Engineer: What is the target, and where does the binder sit?

Analyst: It is PCu(A)C, a copper chaperone from Pseudomonadota, possibly just one domain of it. The site covers several strands and adjoining loops. Every structure and binding change here is computed from modelled interfaces, not measured.

Engineer: The binder is a nanobody, and both chains are numbered sequentially, with no antibody scheme.

Target: MRRLMAALLCIGFVSAPAAADEVKAGTITIADAWARATPPAAQVGGAYLILKNAGSPDKLVSASTPVAERTEFHRMSLEDGVMKMRHLPAIEVPAHGTIELKPGGTHLMLVGLKQPLKEGERFPLTLRFERSGTVELQVAVRKMGASGHGSH

Starting binder: QVQLQESGGGLVQAGGSLRLSCAASGGNIYDGSMAWFRQAPGKAREFAAGIMWFFGATDYEDSVKGRFTISRDNAKNTMYLQMNSLKPEDTAVYYCAARTKFLLRDPLRESDFDYWGKGTQVTVSS

The predicted pose of the binder on its target:
């Protein structure tokens, strides 16, 4: 009497981490590129990303995107209770360093937006580094109130 | 056209606090800046505090730094001025002002602003 041992095939779920949108230019890794959604008539936007440098000191010297007339670098910092914003001619990336562009800190300013940035869309961004050269990546548009890197 | 409605003015003793509000309607302030100007009796209207809307950068006239805090609520299109440690020389009509186009200038000037509220009186008794 009875019966088949069902071999229970335990397929372990390998949770592949969501592939980070990482792109490399020479010794620089660019990760987690995102922007805030904008209202329909907005002319200005902000974009953010992480730069990791595995090599000699470098600089991000220009950025461009077809969705804006120009891209500028700025840094916000709290100075004696005042949230100041200052233009940067370049973003320094120290040897073996990590630079986080984020709201309330260093960021890319998109000036003269040609269309609103809509949540769930992506747009191309071209970065030029002094030493590591030029790279194109995709920027993910997140909700208007988004505040940090990592999962939504 | 942006319309600006101030509230929160009044009479307070020296050392006291008030919070002013300015609600913006009828236009898009997203790219621009809002500011508080004040006019003491017999004086020119002067910048007190300003805020860039999208990025949140702030600026303050020297005599109010550390005592006044400007902020905004994006969902309500409303700017606030928290005024602490008030002095009799803070007595003035406080005007809300708005600019709808992006401008990065330090300091912002009265001529940079296109839209103005009617003002709210703040009186600080000694």
């Amino acid at each position: 009497m009875r019966r088949l041992m069902a071999a229970l095939l335990c397929i372990g779920f390998v949770s592949a981490p969501a592939a980070a949108d990482e792109v490399k230019a020479g010794t620089i890794t660019i990760a987690d590129a995102w922007a805030r959604a904008t209202p329909p008539a907005a002319q200005v936007g902000g974009a953010y990303l992480i730069l990791k440098n595995a090599g000699s000191p470098d600089k991000l010297v220009s950025a461009s995107t077809p969705v804006a007339e120009r891209t500028e670098f700025h840094r916000m910092s709290l100075e004696d209770g005042v949230m100041k914003m200052r233009h940067l001619p370049a973003i320094e990336v120290p040897a073996h360093g990590t630079i986080e562009l984020k709201p309330g800190g260093t960021h890319l300013m998109l000036v003269g937006l040609k269309q609103p940035l809509k949540e769930g869309e992506r747009f191309p961004l071209t970065l030029r580094f002094e030493r590591s050269g030029t790279v194109e990546l995709q920027v993910a548009v997140r909700k208007m109130g988004a505040s940090g890197h990592g999962s939504h | 056209q942006v319309q600006l409605q101030e509230s929160g003015g009044g009479l307070v003793q020296a050392g006291g606090s008030l919070r002013l509000s300015c609600a913006a309607s009828g236009g898009n302030i997203y790219d621009g800046s809002m500011a508080w100007f004040r006019q003491a009796p017999g004086k020119a209207r002067e910048f007190a505090a300003g805020i860039m809307w999208f990025f949140g950068a702030t600026d303050y006239e020297d005599s109010v730094k550390g005592r006044f805090t400007i902020s905004r609520d994006n969902a309500k299109n409303t700017m606030y001025l928290q005024m602490n440690s008030l002095k009799p020389e803070d007595t003035a009509v406080y005007y809300c002002a708005a600019r709808t186009k992006f401008l990065l200038r330090d300091p912002l000037r009265e001529s940079d602003f296109d839209y103005w509220g009617k003002g709210t009186q703040v009186t600080v008794s000694s």

What happens if the binder's tyrosine 30 goes to aspartate and lysine 101 to glutamate?

Analyst: That design is predicted to bind much worse. In CDR1, Tyr30 lies against the target's Pro39 and Ala42, while Asp30 keeps only Pro39. Position 101, in CDR3, has no lasting contact either way. A charge may suit that nonpolar patch poorly, but the mutations' effects can't be separated.

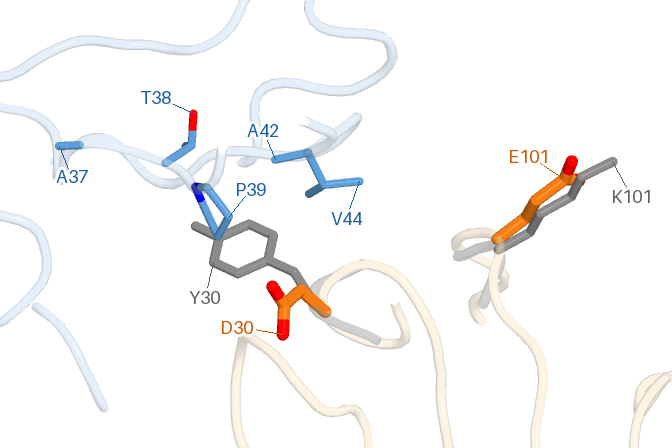
Tyrosine 30 to aspartate and lysine 101 to glutamate, with target Pro39 and Ala42; old side chains are gray, new ones orange and target residues blue. Throughout, dashed lines are the polar contacts of just the one model drawn; the description keeps to bonds found in a majority of the models.

Engineer: And tyrosine 30 to valine alone?

Analyst: It is expected to hurt. Val30 still touches target Pro39 and Ala42, so the contacts don't explain the loss. Perhaps a flat ring covers them better than a short branched side chain.

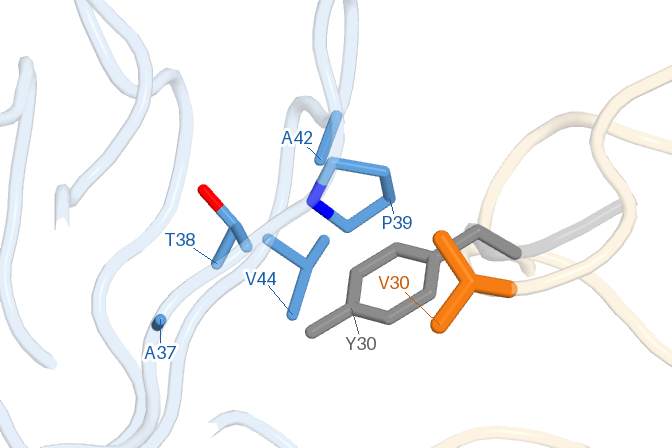
Tyrosine 30 to valine, with target Pro39 and Ala42.

Engineer: What about alanine 57 to tryptophan, in CDR2?

Analyst: It underperforms badly in silico. Ala57 only grazes the target's Met76, Met83 and Met85, and with tryptophan the complex can't be placed reliably. There may be too little room for a double ring.

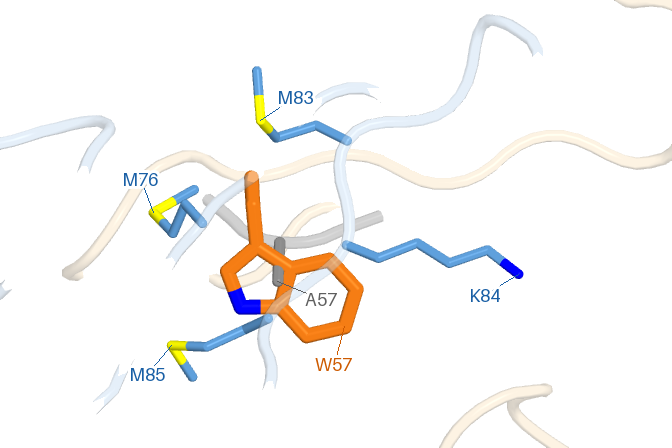
Alanine 57 to tryptophan, with target Met76, Met83 and Met85.

Engineer: Alanine 57 to isoleucine, together with aspartate 106 to valine?

Analyst: The pair is expected to hurt greatly, and the binding geometry is uncertain. Valine can't make the salt bridge that CDR3's Asp106 forms with target Lys84, and isoleucine may crowd the methionines. Either could be responsible.

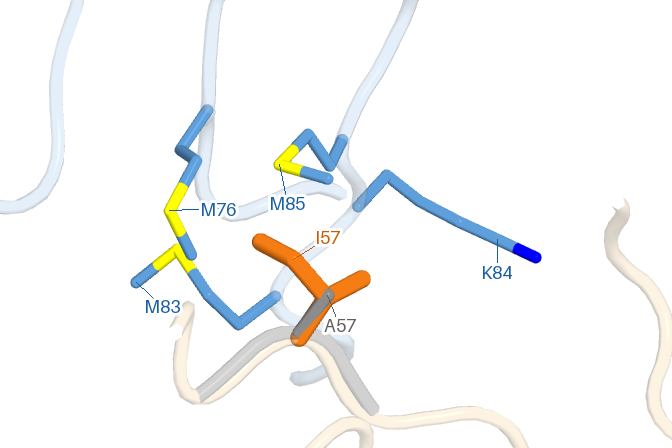
Alanine 57 to isoleucine, with the variant laid onto the earlier design's pose beside target Met76, Met83 and Met85.

Engineer: How does phenylalanine 55 to isoleucine fare?

Analyst: Binding is predicted to be worse. Phe55, in CDR2, nestles among the target's Val44, Met85, His107 and Met109. Isoleucine picks up Met76 but loses Val44 and Met109, which suggests that a greasy side chain also needs the ring's reach.

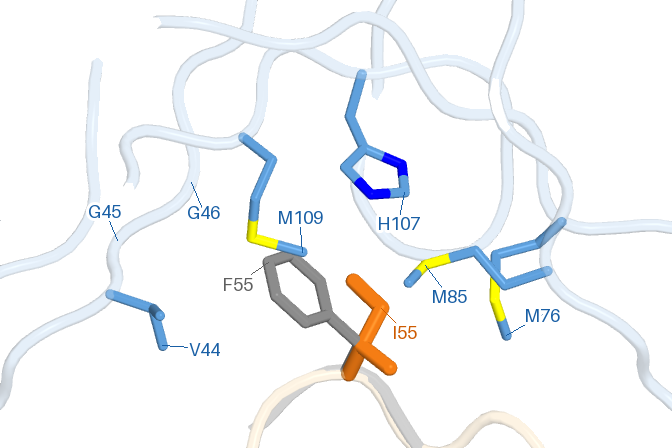
Phenylalanine 55 to isoleucine, with target Val44, Met76, Met85, His107 and Met109.

Engineer: And phenylalanine 55 to tyrosine?

Analyst: That is predicted to bind far worse. Tyr55 gains a hydrogen bond to the target's Gly45 backbone and contact with Met76, but leaves Val44. The hydroxyl may be awkward to bury in this largely nonpolar pocket, even with a partner.

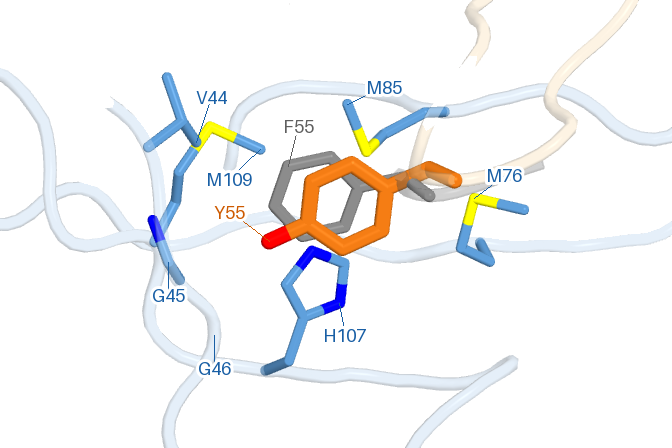
Phenylalanine 55 to tyrosine, with target Val44, Gly45, Met76 and Met109.

Engineer: What does leucine 104 to valine do in CDR3?

Analyst: It underperforms in silico. Leu104 rests on target Met85, which valine hardly reaches, so the extra length probably matters.

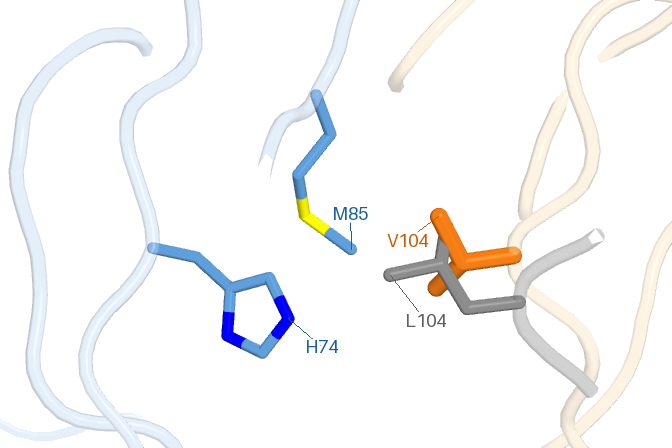
Leucine 104 to valine, with target His74 and Met85.

Engineer: Tyrosine 30 to proline?

Analyst: Expect it to hurt severely, going by the prediction. No dependable arrangement of the complex emerges. Proline removes the aromatic ring that meets target Pro39 and Ala42, and it may also distort CDR1.

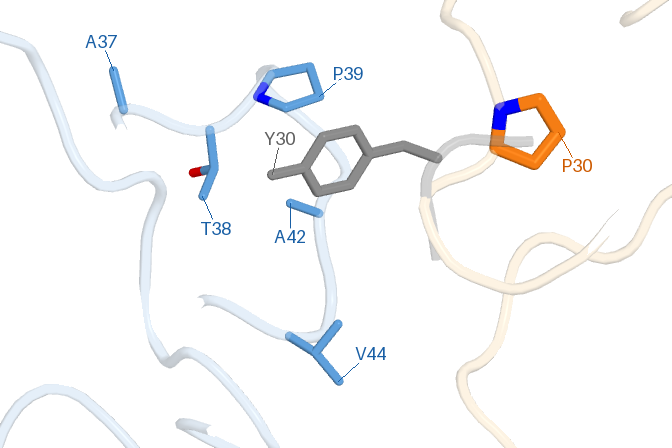
Tyrosine 30 to proline, with target Pro39 and Ala42.

Engineer: What about aspartate 59 to tyrosine, in CDR2?

Analyst: This design is predicted to bind much worse. Asp59 forms a salt bridge with target Lys84, whereas tyrosine only brushes Val82. The binder's Asp106 also loses Lys84, and its Leu104 loses Met85, so the disruption seems to spread. The starting binder remains the best design so far.

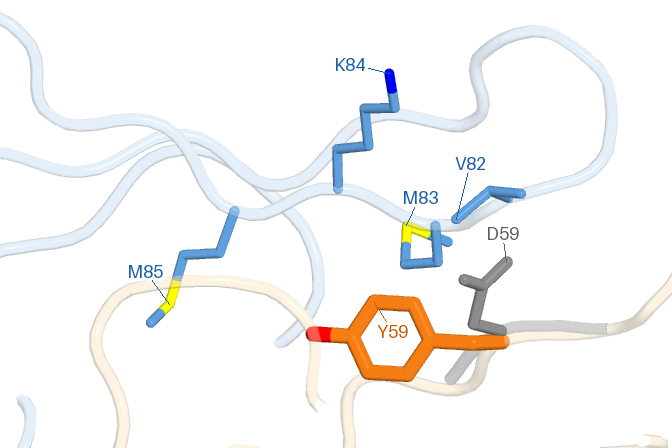
Aspartate 59 to tyrosine, with the old binder laid onto the new pose beside target Val82 and Lys84.

Engineer: And phenylalanine 54 to valine, also in CDR2?

Analyst: It outperforms the start in silico and becomes the best design so far. Phe54 covers the target's Arg36, Gly45 and Gly46, while valine just skims Val44. Meanwhile, the binder's Phe55 gains target Gly46 and its Leu104 gains target His74. The smaller residue may let those settle in.

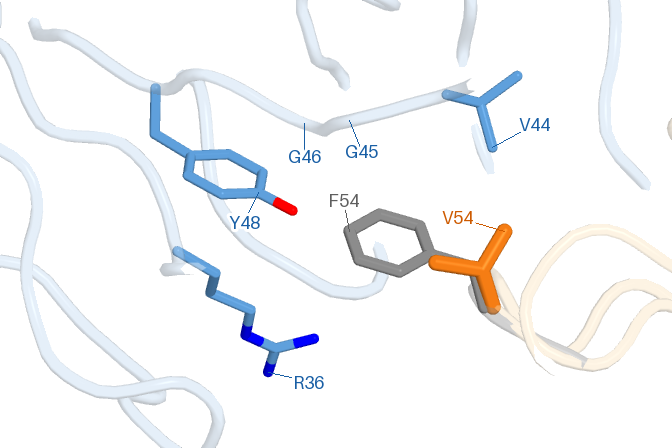
Phenylalanine 54 to valine, with target Arg36, Val44, Gly45 and Gly46.

Engineer: With Val54 carried forward, what does phenylalanine 55 to tyrosine do?

Analyst: Again it is expected to hurt greatly. Tyr55 gains target Met76 but gives up Gly45, Gly46 and His107, with no hydrogen bond in return. The same result in both backgrounds suggests the pocket disfavors the hydroxyl.

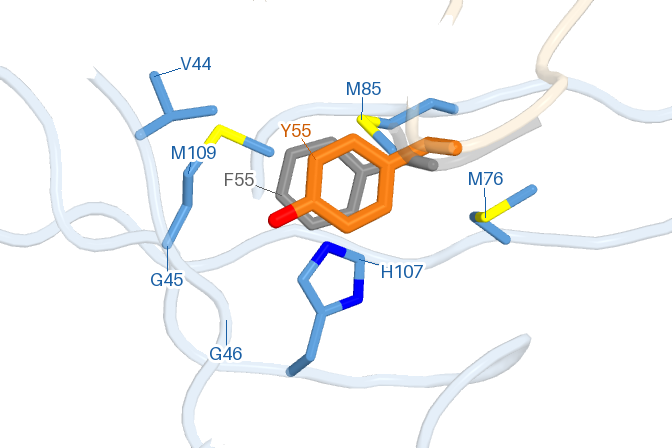
Phenylalanine 55 to tyrosine, with target Gly45, Gly46, Met76 and His107.

Engineer: Tyrosine 30 to phenylalanine?

Analyst: Predicted binding is essentially unchanged, so the design keeps Tyr30. Phe30 holds target Pro39 and Ala42 and adds Thr38 and Met144, to no net benefit. The tyrosine hydroxyl appears dispensable here.

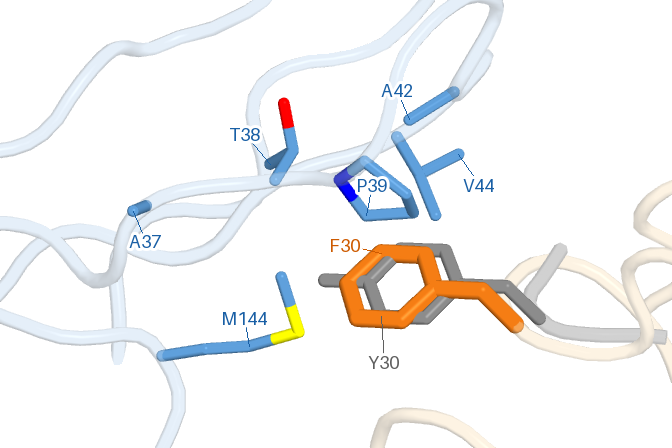
Tyrosine 30 to phenylalanine, with target Thr38, Pro39, Ala42 and Met144.

Engineer: What if tyrosine 30 to aspartate comes with alanine 57 to isoleucine?

Analyst: The combination underperforms heavily in silico. Tyr30 had met target Pro39 and Ala42, and Ala57 had met Met76, but the new contacts can't be read with confidence. Both mutations appeared in earlier poor designs, yet neither appears alone, so blame stays unassigned.

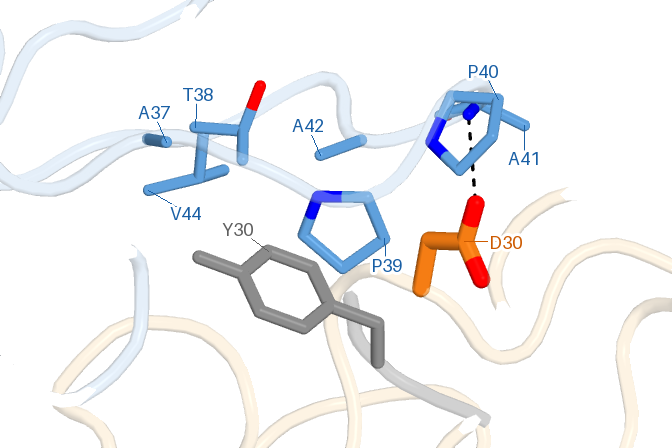
Tyrosine 30 to aspartate, with target Pro39, Ala42 and Val44.

Engineer: And tyrosine 30 to histidine?

Analyst: That is expected to help, and it joins Val54 in the best design so far. His30 keeps target Pro39, trades Ala42 for Thr38 and hydrogen bonds to the Val44 backbone, though the binder's Leu104 loses target His74. Histidine plausibly suits this loop by offering a flat ring with a well-placed polar nitrogen.

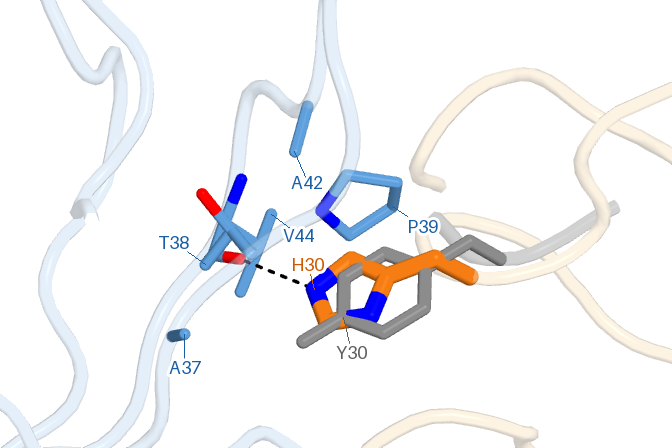
Tyrosine 30 to histidine, with target Thr38, Pro39, Ala42 and Val44.

Engineer: How about asparagine 28 to threonine, in CDR1, with valine 54 to phenylalanine?

Analyst: This design is predicted to bind better, and both mutations carry forward. Thr28 makes only faint contact with target Pro39, where Asn28 sat closely. Phe54 again covers target Arg36, Gly45 and Gly46. Since removing that ring helped earlier, its value may depend on the CDR1 sequence, or the gain may come from Thr28. Nothing isolates either.

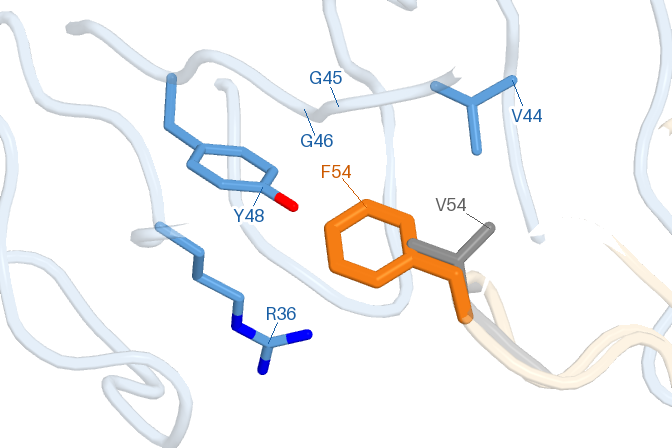
Valine 54 to phenylalanine, with target Arg36, Val44, Gly45 and Gly46.

Engineer: Phenylalanine 54 to arginine?

Analyst: It is predicted to bind far worse, with no trustworthy placement on the target. Arginine would put a positive charge where the ring meets target Arg36, so repulsion is a plausible cause.

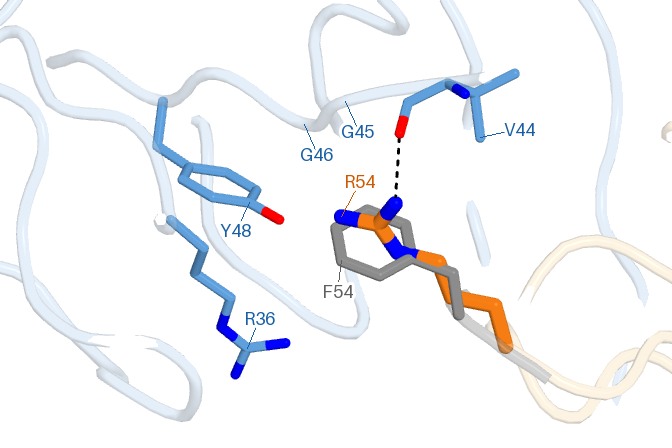
Phenylalanine 54 to arginine, with target Arg36, Gly45 and Gly46.

Engineer: Which design is best overall?

Analyst: The one with asparagine 28 to threonine and tyrosine 30 to histidine, and with Phe54 restored. It far outperforms the start in silico, and its interface is predicted confidently.

Final binder: QVQLQESGGGLVQAGGSLRLSCAASGGTIHDGSMAWFRQAPGKAREFAAGIMWFFGATDYEDSVKGRFTISRDNAKNTMYLQMNSLKPEDTAVYYCAARTKFLLRDPLRESDFDYWGKGTQVTVSS

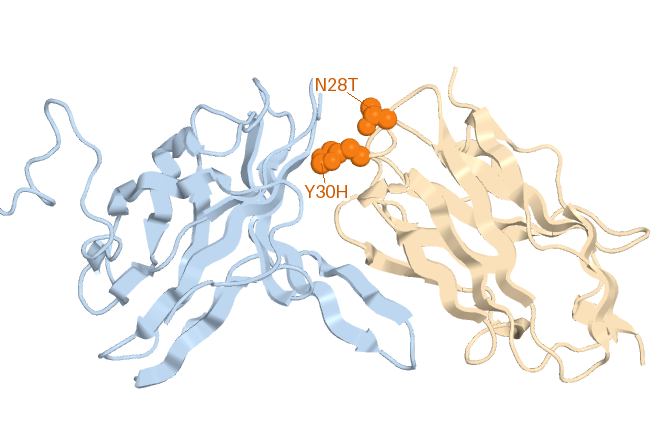
The whole final complex, with the target pale blue, the binder pale orange and side chains that differ from the start as orange spheres.

Engineer: So what does this target want from a binder?

Analyst: The predictions favor a nonpolar center, with the binder's Phe55 among target Val44, Met85, His107 and Met109. The binder's Met52, Phe102 and Leu104 add greasy contacts around it, and position 104 does better with leucine than valine. Position 57 is best left as alanine, and position 54 takes phenylalanine or valine, depending perhaps on its surroundings.

Along the target's loop from Thr38 to Gln43, the predictions favor an aromatic ring at binder position 30, with histidine the best tried. In the final model, His30 and Asp31 both hydrogen bond to the target's Val44 backbone, while the binder's Thr58 pairs with the backbone of target Met83. Target Lys84 appears to want acidic neighbors: Asp106 keeps its salt bridge, and Asp59 is worth retaining although its own bridge is absent from the final model.

The predictions argue against tyrosine or isoleucine at binder position 55, bulk at 57, valine or proline at 30, tyrosine at 59, and a positive charge facing target Arg36.